A methionine on a helix, flanked by polar side chains and lying beside a largely hydrophobic strand, was the landmark of this site. The target was a DUF6894 family protein from an unclassified Sphingomonas, possibly a single domain of it, and the binder was a 113-residue nanobody. None of these binders was made or tested, and all structures and binding effects were predicted.

Target sequence: MPNYVFRVRTPDNVSHRVQRDELPDLDAAMARAQRFARTLVRNPARRGNREIGGTVDVEIADRAIARLLLSEVAHQIS

Starting nanobody: EVQLVESGGGVVQPGGSLRLSCVASRITIRSHLMAWYRQTPGNQRDWLATIDIQDGTNYADSVKGRFTVSRDNAKNTVYLQMNSLRPEDTALYYCRDILLNYWGQGTLVTVSS

Predicted starting complex, target first:
């Protein structure tokens, strides 16, 4: 099964958190990324209680294939 | 809300070519994993091609070498260039944002003599 990497980046492009999972397909990987992004948006301590910035990148084989902008996720759930 | 609108479908003879377009609104496709699918009556939607945020592409074996996925980020549009079309390529073609799981309404391609 493919290994997916979920990489959280701050607005200054410093990578802080890497989560690895074996998941059956892209649908599962994208659902996991969305859940992770929503958790970050809802955790003010994680983002310093200011405007939301940063991304969650979905990677396979060291290649970023999708990027959730946390500002866009915040807009979608607000 | 997010919308994906496909166009460019039509009737074409075997061996012909078509280019499909998928215009996105309310999202910036530059950061999204985009894909093309097709569906024939009575069947599930079949994956055809994917383009990632670094323009890496992958294709189903049935279309590899004949179809090319690309995008124009300035126009927020994904394309599917279809060459050497066959009657079995007749289907409703869908654009999908895999990241957000949004689908377009589809554009019909008919390949017949």
């Amino acid at each position: 099964m493919p290994n997916y990497v979920f990489r959280v980046r701050t607005p200054d492009n410093v990578s802080h958190r890497v989560q690895r999972d074996e998941l059956p397909d892209l649908d599962a990987a994208m659902a996991r990324a969305q859940r992770f992004a929503r958790t970050l948006v809802r955790n003010p301590a994680r983002r310093g209680n200011r405007e939301i910035g940063g991304t969650v990148d979905v990677e396979i084989a060291d290649r970023a294939i999708a990027r959730l902008l946390l500002s866009e996720v915040a807009h979608q759930i607000s | 809300e997010v919308q994906l609108v496909e166009s460019g479908g039509g009737v074409v003879q075997p061996g012909g070519s078509l280019r499909l377009s998928c215009v996105a609104s309310r999202i910036t496709i530059r950061s999204h994993l985009m894909a093309w699918y097709r569906q024939t009556p009575g069947n599930q939607r079949d994956w055809l091609a994917t383009i990632d945020i670094q323009d890496g592409t992958n294709y189903a074996d049935s279309v590899k070498g004949r179809f090319t996925v690309s995008r124009d980020n300035a126009k927020n549009t994904v394309y599917l260039q279809m060459n050497s079309l066959r009657p079995e390529d007749t289907a409703l073609y869908y654009c999908r944002d895999i990241l957000l799981n949004y689908w377009g309404q589809g554009t019909l391609v008919t390949v017949s003599s």

Numbering ran sequentially along each chain, without an antibody scheme, and every change was in the binder. Each mutant was built from and compared with the reference, the best design so far. The first reference was the starting nanobody, which could not be placed reliably on the target.

## Mutant 1: His32 and Asp55

Histidine 32 to leucine in CDR1 was paired with aspartate 55 to glutamate in CDR2. Neither old residue had known contacts. Under these changes, predicted affinity went down. The pose remained uncertain, and losing the imidazole could not be separated from lengthening the acid.

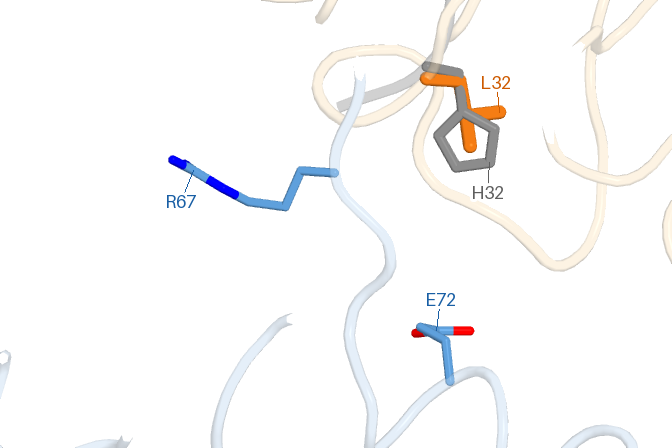
Histidine 32 to leucine, with the old side chain in gray, the new one in orange, and target Arg67 and Glu72 in blue. Each close-up shows one of several predicted models, with close polar atoms joined by dashes; the text goes by what most predictions agree on, which may be fewer bonds.

## Mutant 2: Gly56

Glycine 56 to asparagine added a polar side chain at a CDR2 position with no established partner. It was expected to weaken binding. No dependable pose emerged to explain why, and the reference kept its glycine.

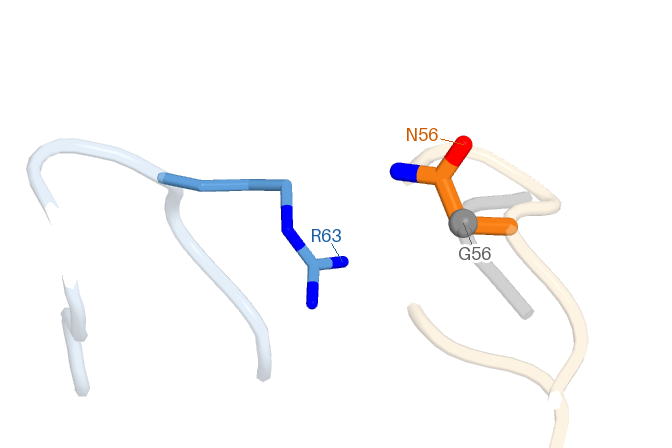
Glycine 56 to asparagine, shown with target Arg63.

## Mutant 3: Leu33 and Leu100

Leucine 33 to phenylalanine enlarged a CDR1 side chain, while leucine 100 to glycine removed one from CDR3. What either leucine touched was unknown. Against the reference, computed affinity was lower. Either the added bulk or the lost hydrophobic surface might have been responsible.

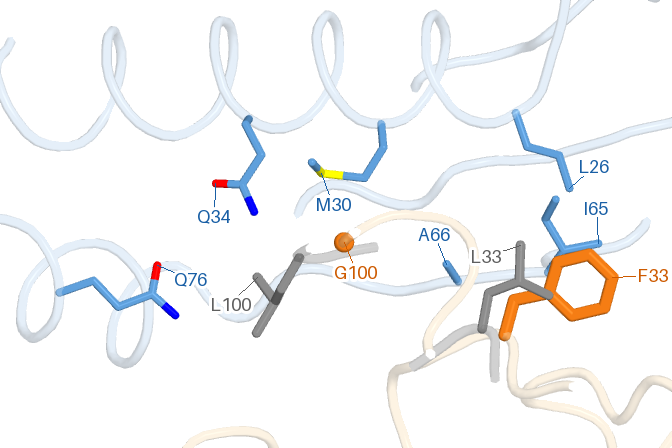
Leucine 33 to phenylalanine and leucine 100 to glycine, with target Leu26, Met30, Gln34, Ile65, Ala66 and Gln76.

## Mutant 4: Gln54 and Leu99

Glutamine 54 to isoleucine in CDR2 came with leucine 99 to methionine in CDR3, both at positions with unresolved contacts. This mutant's affinity was predicted to sink below that of the reference. It had traded an amide for a hydrocarbon and a branched chain for a flexible one, but neither effect was isolated.

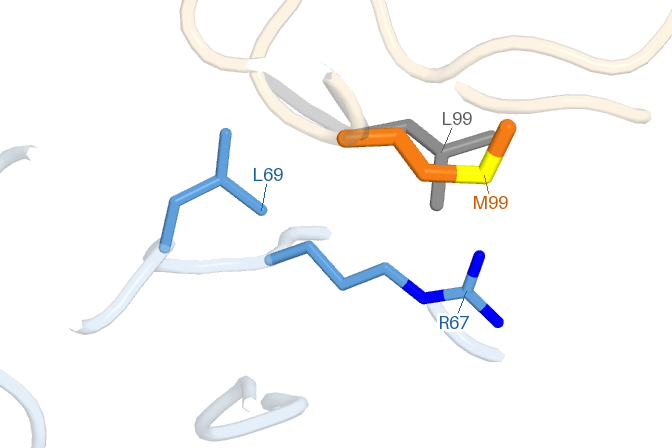
Leucine 99 to methionine, with target Arg67 and Leu69 and the old binder laid onto the new pose.

## Mutant 5: Gln54

Glutamine 54 to leucine altered the same unplaced CDR2 residue on its own. With this change, modelled affinity fell. Both mutants with an aliphatic residue here had lost ground, suggesting that the amide's hydrogen bonding was useful, although no trustworthy pose supported the idea.

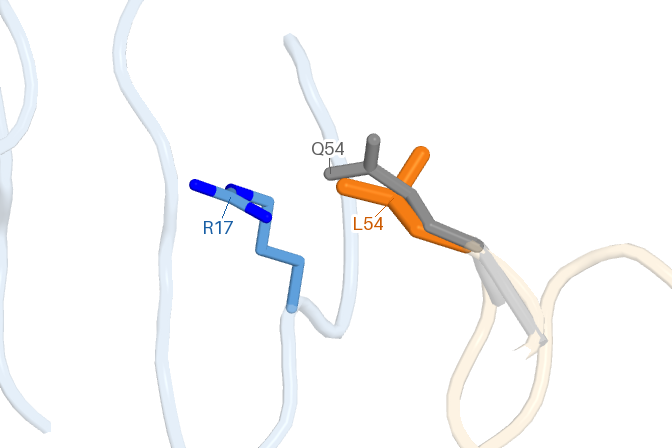
Glutamine 54 to leucine, with target Arg17 and the old binder superimposed on the new pose.

## Mutant 6: Thr28 and Ser31

Threonine 28 to glutamate and serine 31 to glutamine replaced two small CDR1 hydroxyl residues whose partners were unknown. The pair was expected to impair binding. With the placement still unclear, the cost could not be assigned to the longer side chains or the added charge.

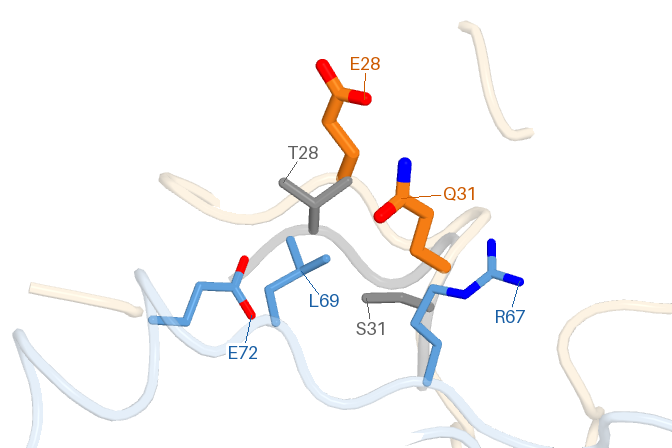
Threonine 28 to glutamate and serine 31 to glutamine, with target Arg67, Leu69 and Glu72.

## Mutant 7: Leu33

Leucine 33 to methionine kept this CDR1 position hydrophobic, its contacts still undefined. Predicted affinity came out lower than the reference's. Together with the earlier phenylalanine mutant, this hinted that leucine's compact, branched shape mattered beyond hydrophobicity alone.

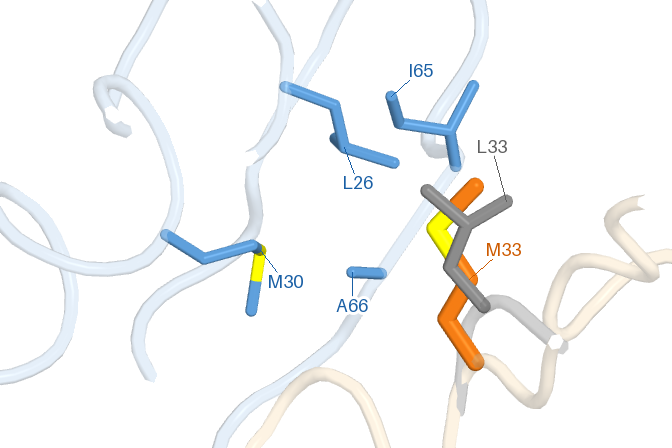
Leucine 33 to methionine, with target Leu26, Met30, Ile65 and Ala66.

## Mutant 8: Asp52 and Arg96

Aspartate 52 to serine in CDR2 and arginine 96 to tyrosine in CDR3 removed two charges with no assigned partners. Modelled affinity dropped below that of the reference. Either charge might have paired with an opposite one on the target, but the poses were too uncertain to show it.

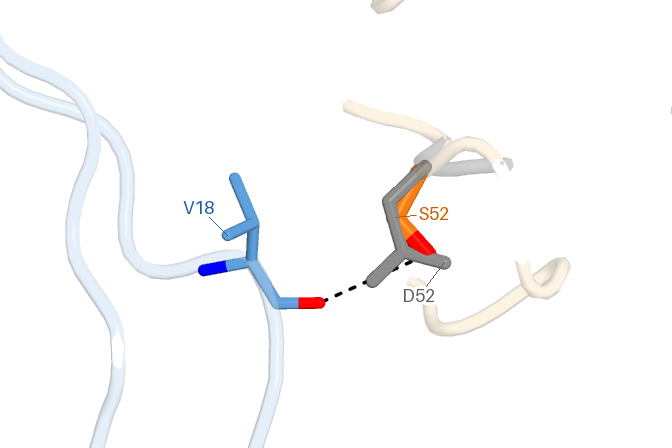
Aspartate 52 to serine, with target Val18 and the old binder laid onto the new pose.

## Mutant 9: Ile53 and Gln54

Isoleucine 53 to glutamine and glutamine 54 to phenylalanine reversed the order of hydrophobic and polar side chains in a stretch of CDR2 with unsettled contacts. Under this pair, computed affinity declined. The loop may have needed its original pattern, though no reliable contacts explained the result.

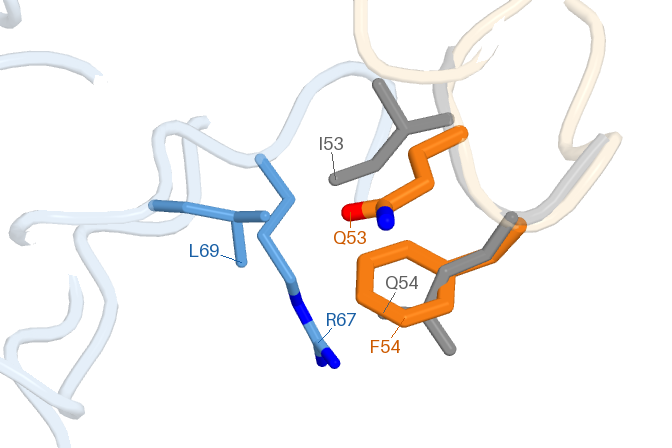
Isoleucine 53 to glutamine and glutamine 54 to phenylalanine, with target Arg67 and Leu69 and the old binder overlaid on the new pose.

## Mutant 10: Ile53

Isoleucine 53 to glycine deleted a CDR2 side chain whose partners were still undetermined. The change was expected to weaken binding. The pose stayed unresolved, but a need for hydrophobic bulk here would fit both this mutant and the previous one.

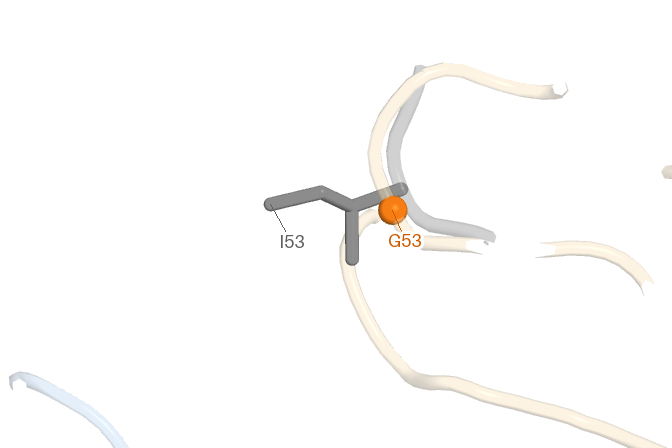
Isoleucine 53 to glycine, with the old binder laid onto the new pose and no target residue near enough to draw.

## Mutant 11: Ser31

Serine 31 to arginine put a long, positive side chain at a CDR1 position with no defined contact. Relative to the reference, still the starting nanobody, predicted affinity was lower. Arginine and the earlier glutamine may both have been too long, though no firm pose confirmed this.

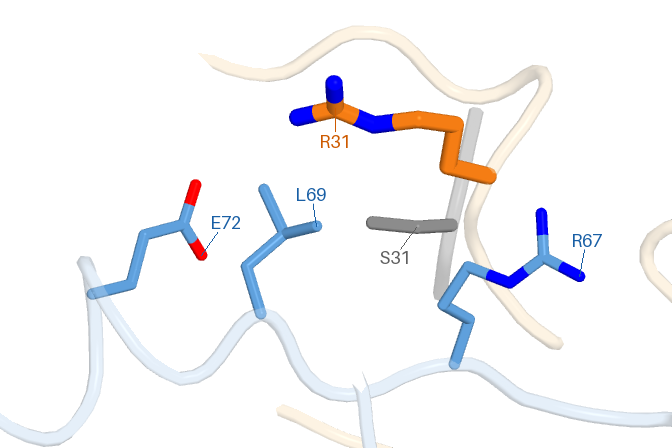
Serine 31 to arginine, with target Arg67, Leu69 and Glu72.

## Mutant 12: Asp55

Aspartate 55 to glycine removed a CDR2 acid with no known partner. This mutant's affinity was predicted to rise above that of the reference, and it became the new reference.

The nanobody now had a credible pose, in which Gly55 only grazed target Arg63. That contact did not explain the gain. Glycine allows backbone angles that other residues disfavor, so it may have let CDR2 settle against the target strand in a way that aspartate and glutamate did not.

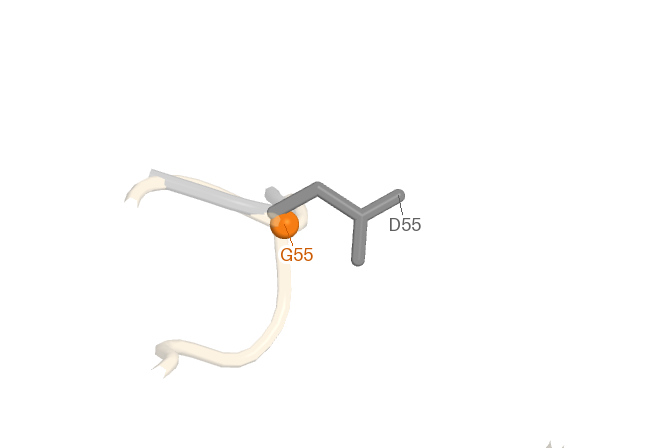
Aspartate 55 to glycine, with no target residue close enough to be drawn.

## Mutant 13: Arg96 and Leu99

Arginine 96 to lysine and leucine 99 to tryptophan were made together in CDR3. Arg96 had formed a salt bridge with target Asp27. Leu99 had rested against target Met30, Ala66 and Leu68, with a backbone hydrogen bond to Gln34.

Under these changes, predicted affinity went down sharply, and neither was kept. The binder could no longer be placed with confidence. Tryptophan may have been too large for the space between helix and strand, or lysine may have lacked arginine's reach and hydrogen-bonding geometry.

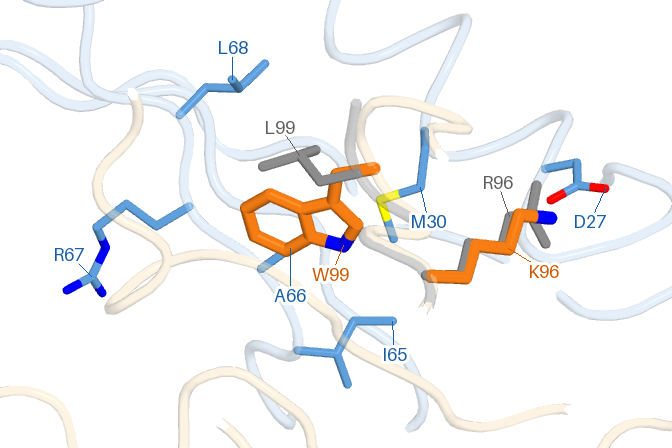
Arginine 96 to lysine and leucine 99 to tryptophan, laid onto the earlier design's pose, with target Asp27, Met30, Ala66 and Leu68 among the residues drawn.

## Mutant 14: Gly56

Glycine 56 to threonine added a small, branched side chain where CDR2 had just brushed target Arg63. It was expected to leave binding about as it was, and the reference stood. Thr56 made the same faint contact, which suggested a peripheral position with little to offer. Asparagine had fared worse here, but in a binder that still carried Asp55.

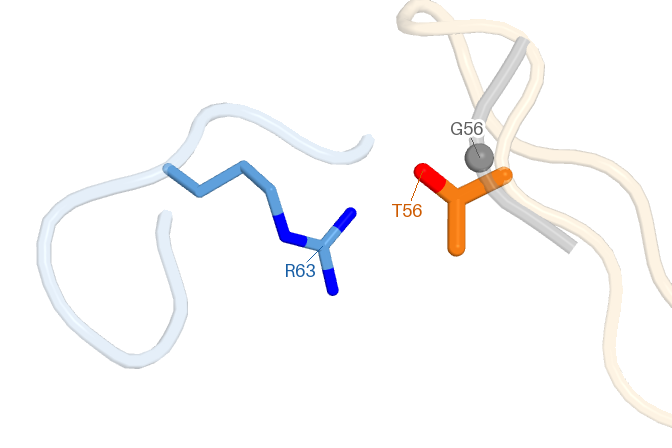
Glycine 56 to threonine, shown with target Arg63.

## Mutant 15: Leu100

Leucine 100 to phenylalanine enlarged a CDR3 residue that had only skimmed target Gln34. Computed affinity was far higher than the reference's, and this mutant took its place.

Phe100 lay against target Gln34, Leu68, Glu72 and Gln76. Its broad, flat ring probably covered a surface that leucine could not span, including the nonpolar stems of the polar side chains. Elsewhere, binder His32 gained a hydrogen bond to target Glu72, and binder Ile53 lost its packing against target Arg67, suggesting a small shift in how the nanobody sat.

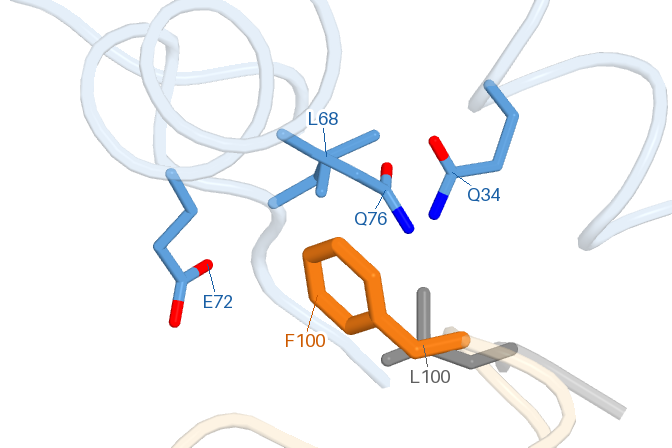
Leucine 100 to phenylalanine, with target Gln34, Leu68, Glu72 and Gln76.

## Mutant 16: Ser31 and Ile98

Serine 31 to asparagine in CDR1 was combined with isoleucine 98 to methionine in CDR3. Ser31 had packed against target Arg67, with a backbone-to-backbone hydrogen bond and a side-chain bond to that residue's backbone. Ile98 had leaned on target Met30. Modelled affinity climbed above that of the reference, and both changes were carried forward.

Asn31 kept the packing and backbone pairing but lost the side-chain bond. Met98 lightly touched target Leu26, Asp27 and Met30. Its wider reach may have helped, but the contacts gave no clear explanation, and neither change could be credited alone.

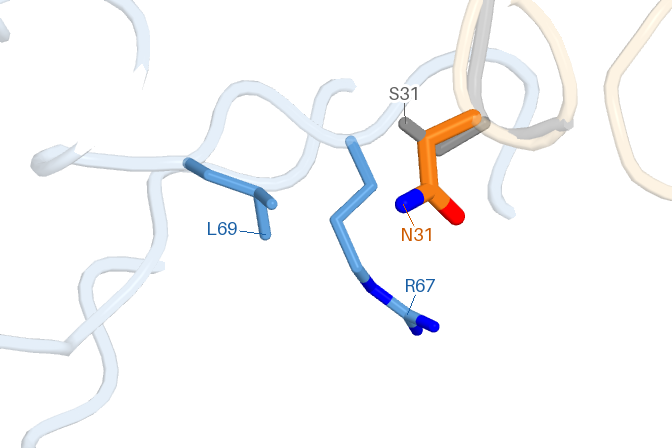
Serine 31 to asparagine, with target Arg67 and Leu69.

## Mutant 17: Met98

Methionine 98 to alanine shortened the CDR3 side chain that had brushed target Leu26, Asp27 and Met30. With alanine, predicted affinity went down, so methionine stayed. Ala98 retained only a slight contact with Met30, suggesting that even loose coverage of this helix was worth having.

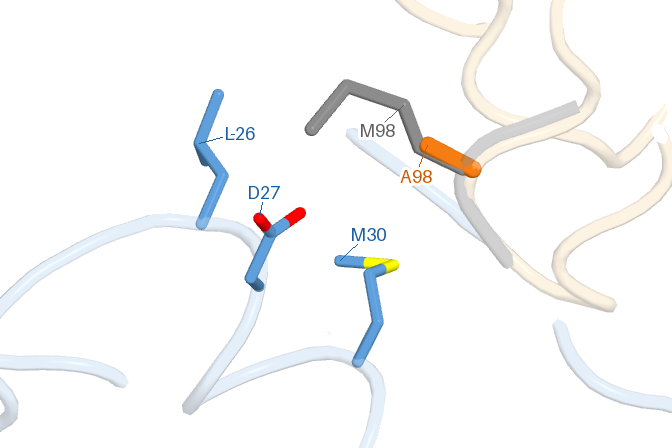
Methionine 98 to alanine, with target Leu26, Asp27 and Met30.

## The final design

Mutant 16 was the best design overall, with a confidently modelled interface and far better predicted binding than the start. It carried serine 31 to asparagine, aspartate 55 to glycine, isoleucine 98 to methionine and leucine 100 to phenylalanine.

Final nanobody: EVQLVESGGGVVQPGGSLRLSCVASRITIRNHLMAWYRQTPGNQRDWLATIDIQGGTNYADSVKGRFTVSRDNAKNTVYLQMNSLRPEDTALYYCRDMLFNYWGQGTLVTVSS

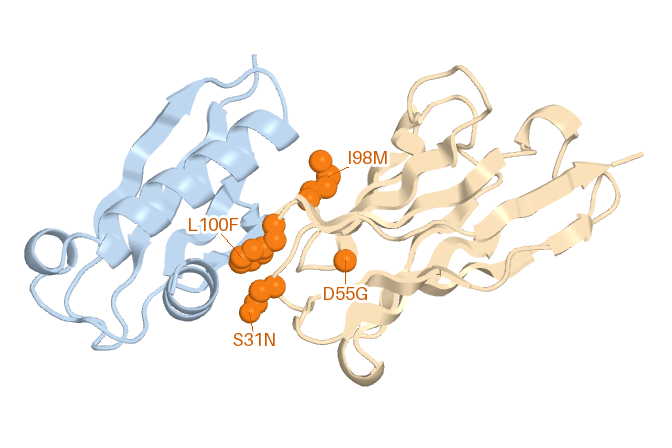
The whole final complex, with the target in pale blue, the binder in pale orange and the side chains that differ from the start as orange spheres.

## What the predictions favored

The predictions favored a hydrophobic center spanning the target's helices and strand. Binder Leu33 covered target Leu26 and Met30, while binder Leu99 met target Met30, Ala66 and Leu68. An aromatic ring at binder position 100 extended this patch toward target Glu72 and Gln76 and gave the largest predicted gain. At position 98, a long side chain did better than alanine.

Along the strand, the favored binder paired its backbone with the target's, Asn31 with target Arg67 and Ile53 with target Ile65. It also had hydrophobic bulk at position 53, a Gln54 amide bonded to the backbone of target Ala64, and glycine at 55. Polar partners completed the interface: binder Asp52 and Arg96 formed salt bridges with target Arg63 and Asp27, respectively, and binder His32 bonded to target Glu72.

Single changes in the starting binder argued against arginine at 31, methionine at 33, glycine at 53, leucine at 54 and asparagine at 56, though all lacked a reliable pose. Removing the charges at 52 and 96 together was also disfavored. The combination the predictions penalized most was lysine at 96 with bulky tryptophan at 99.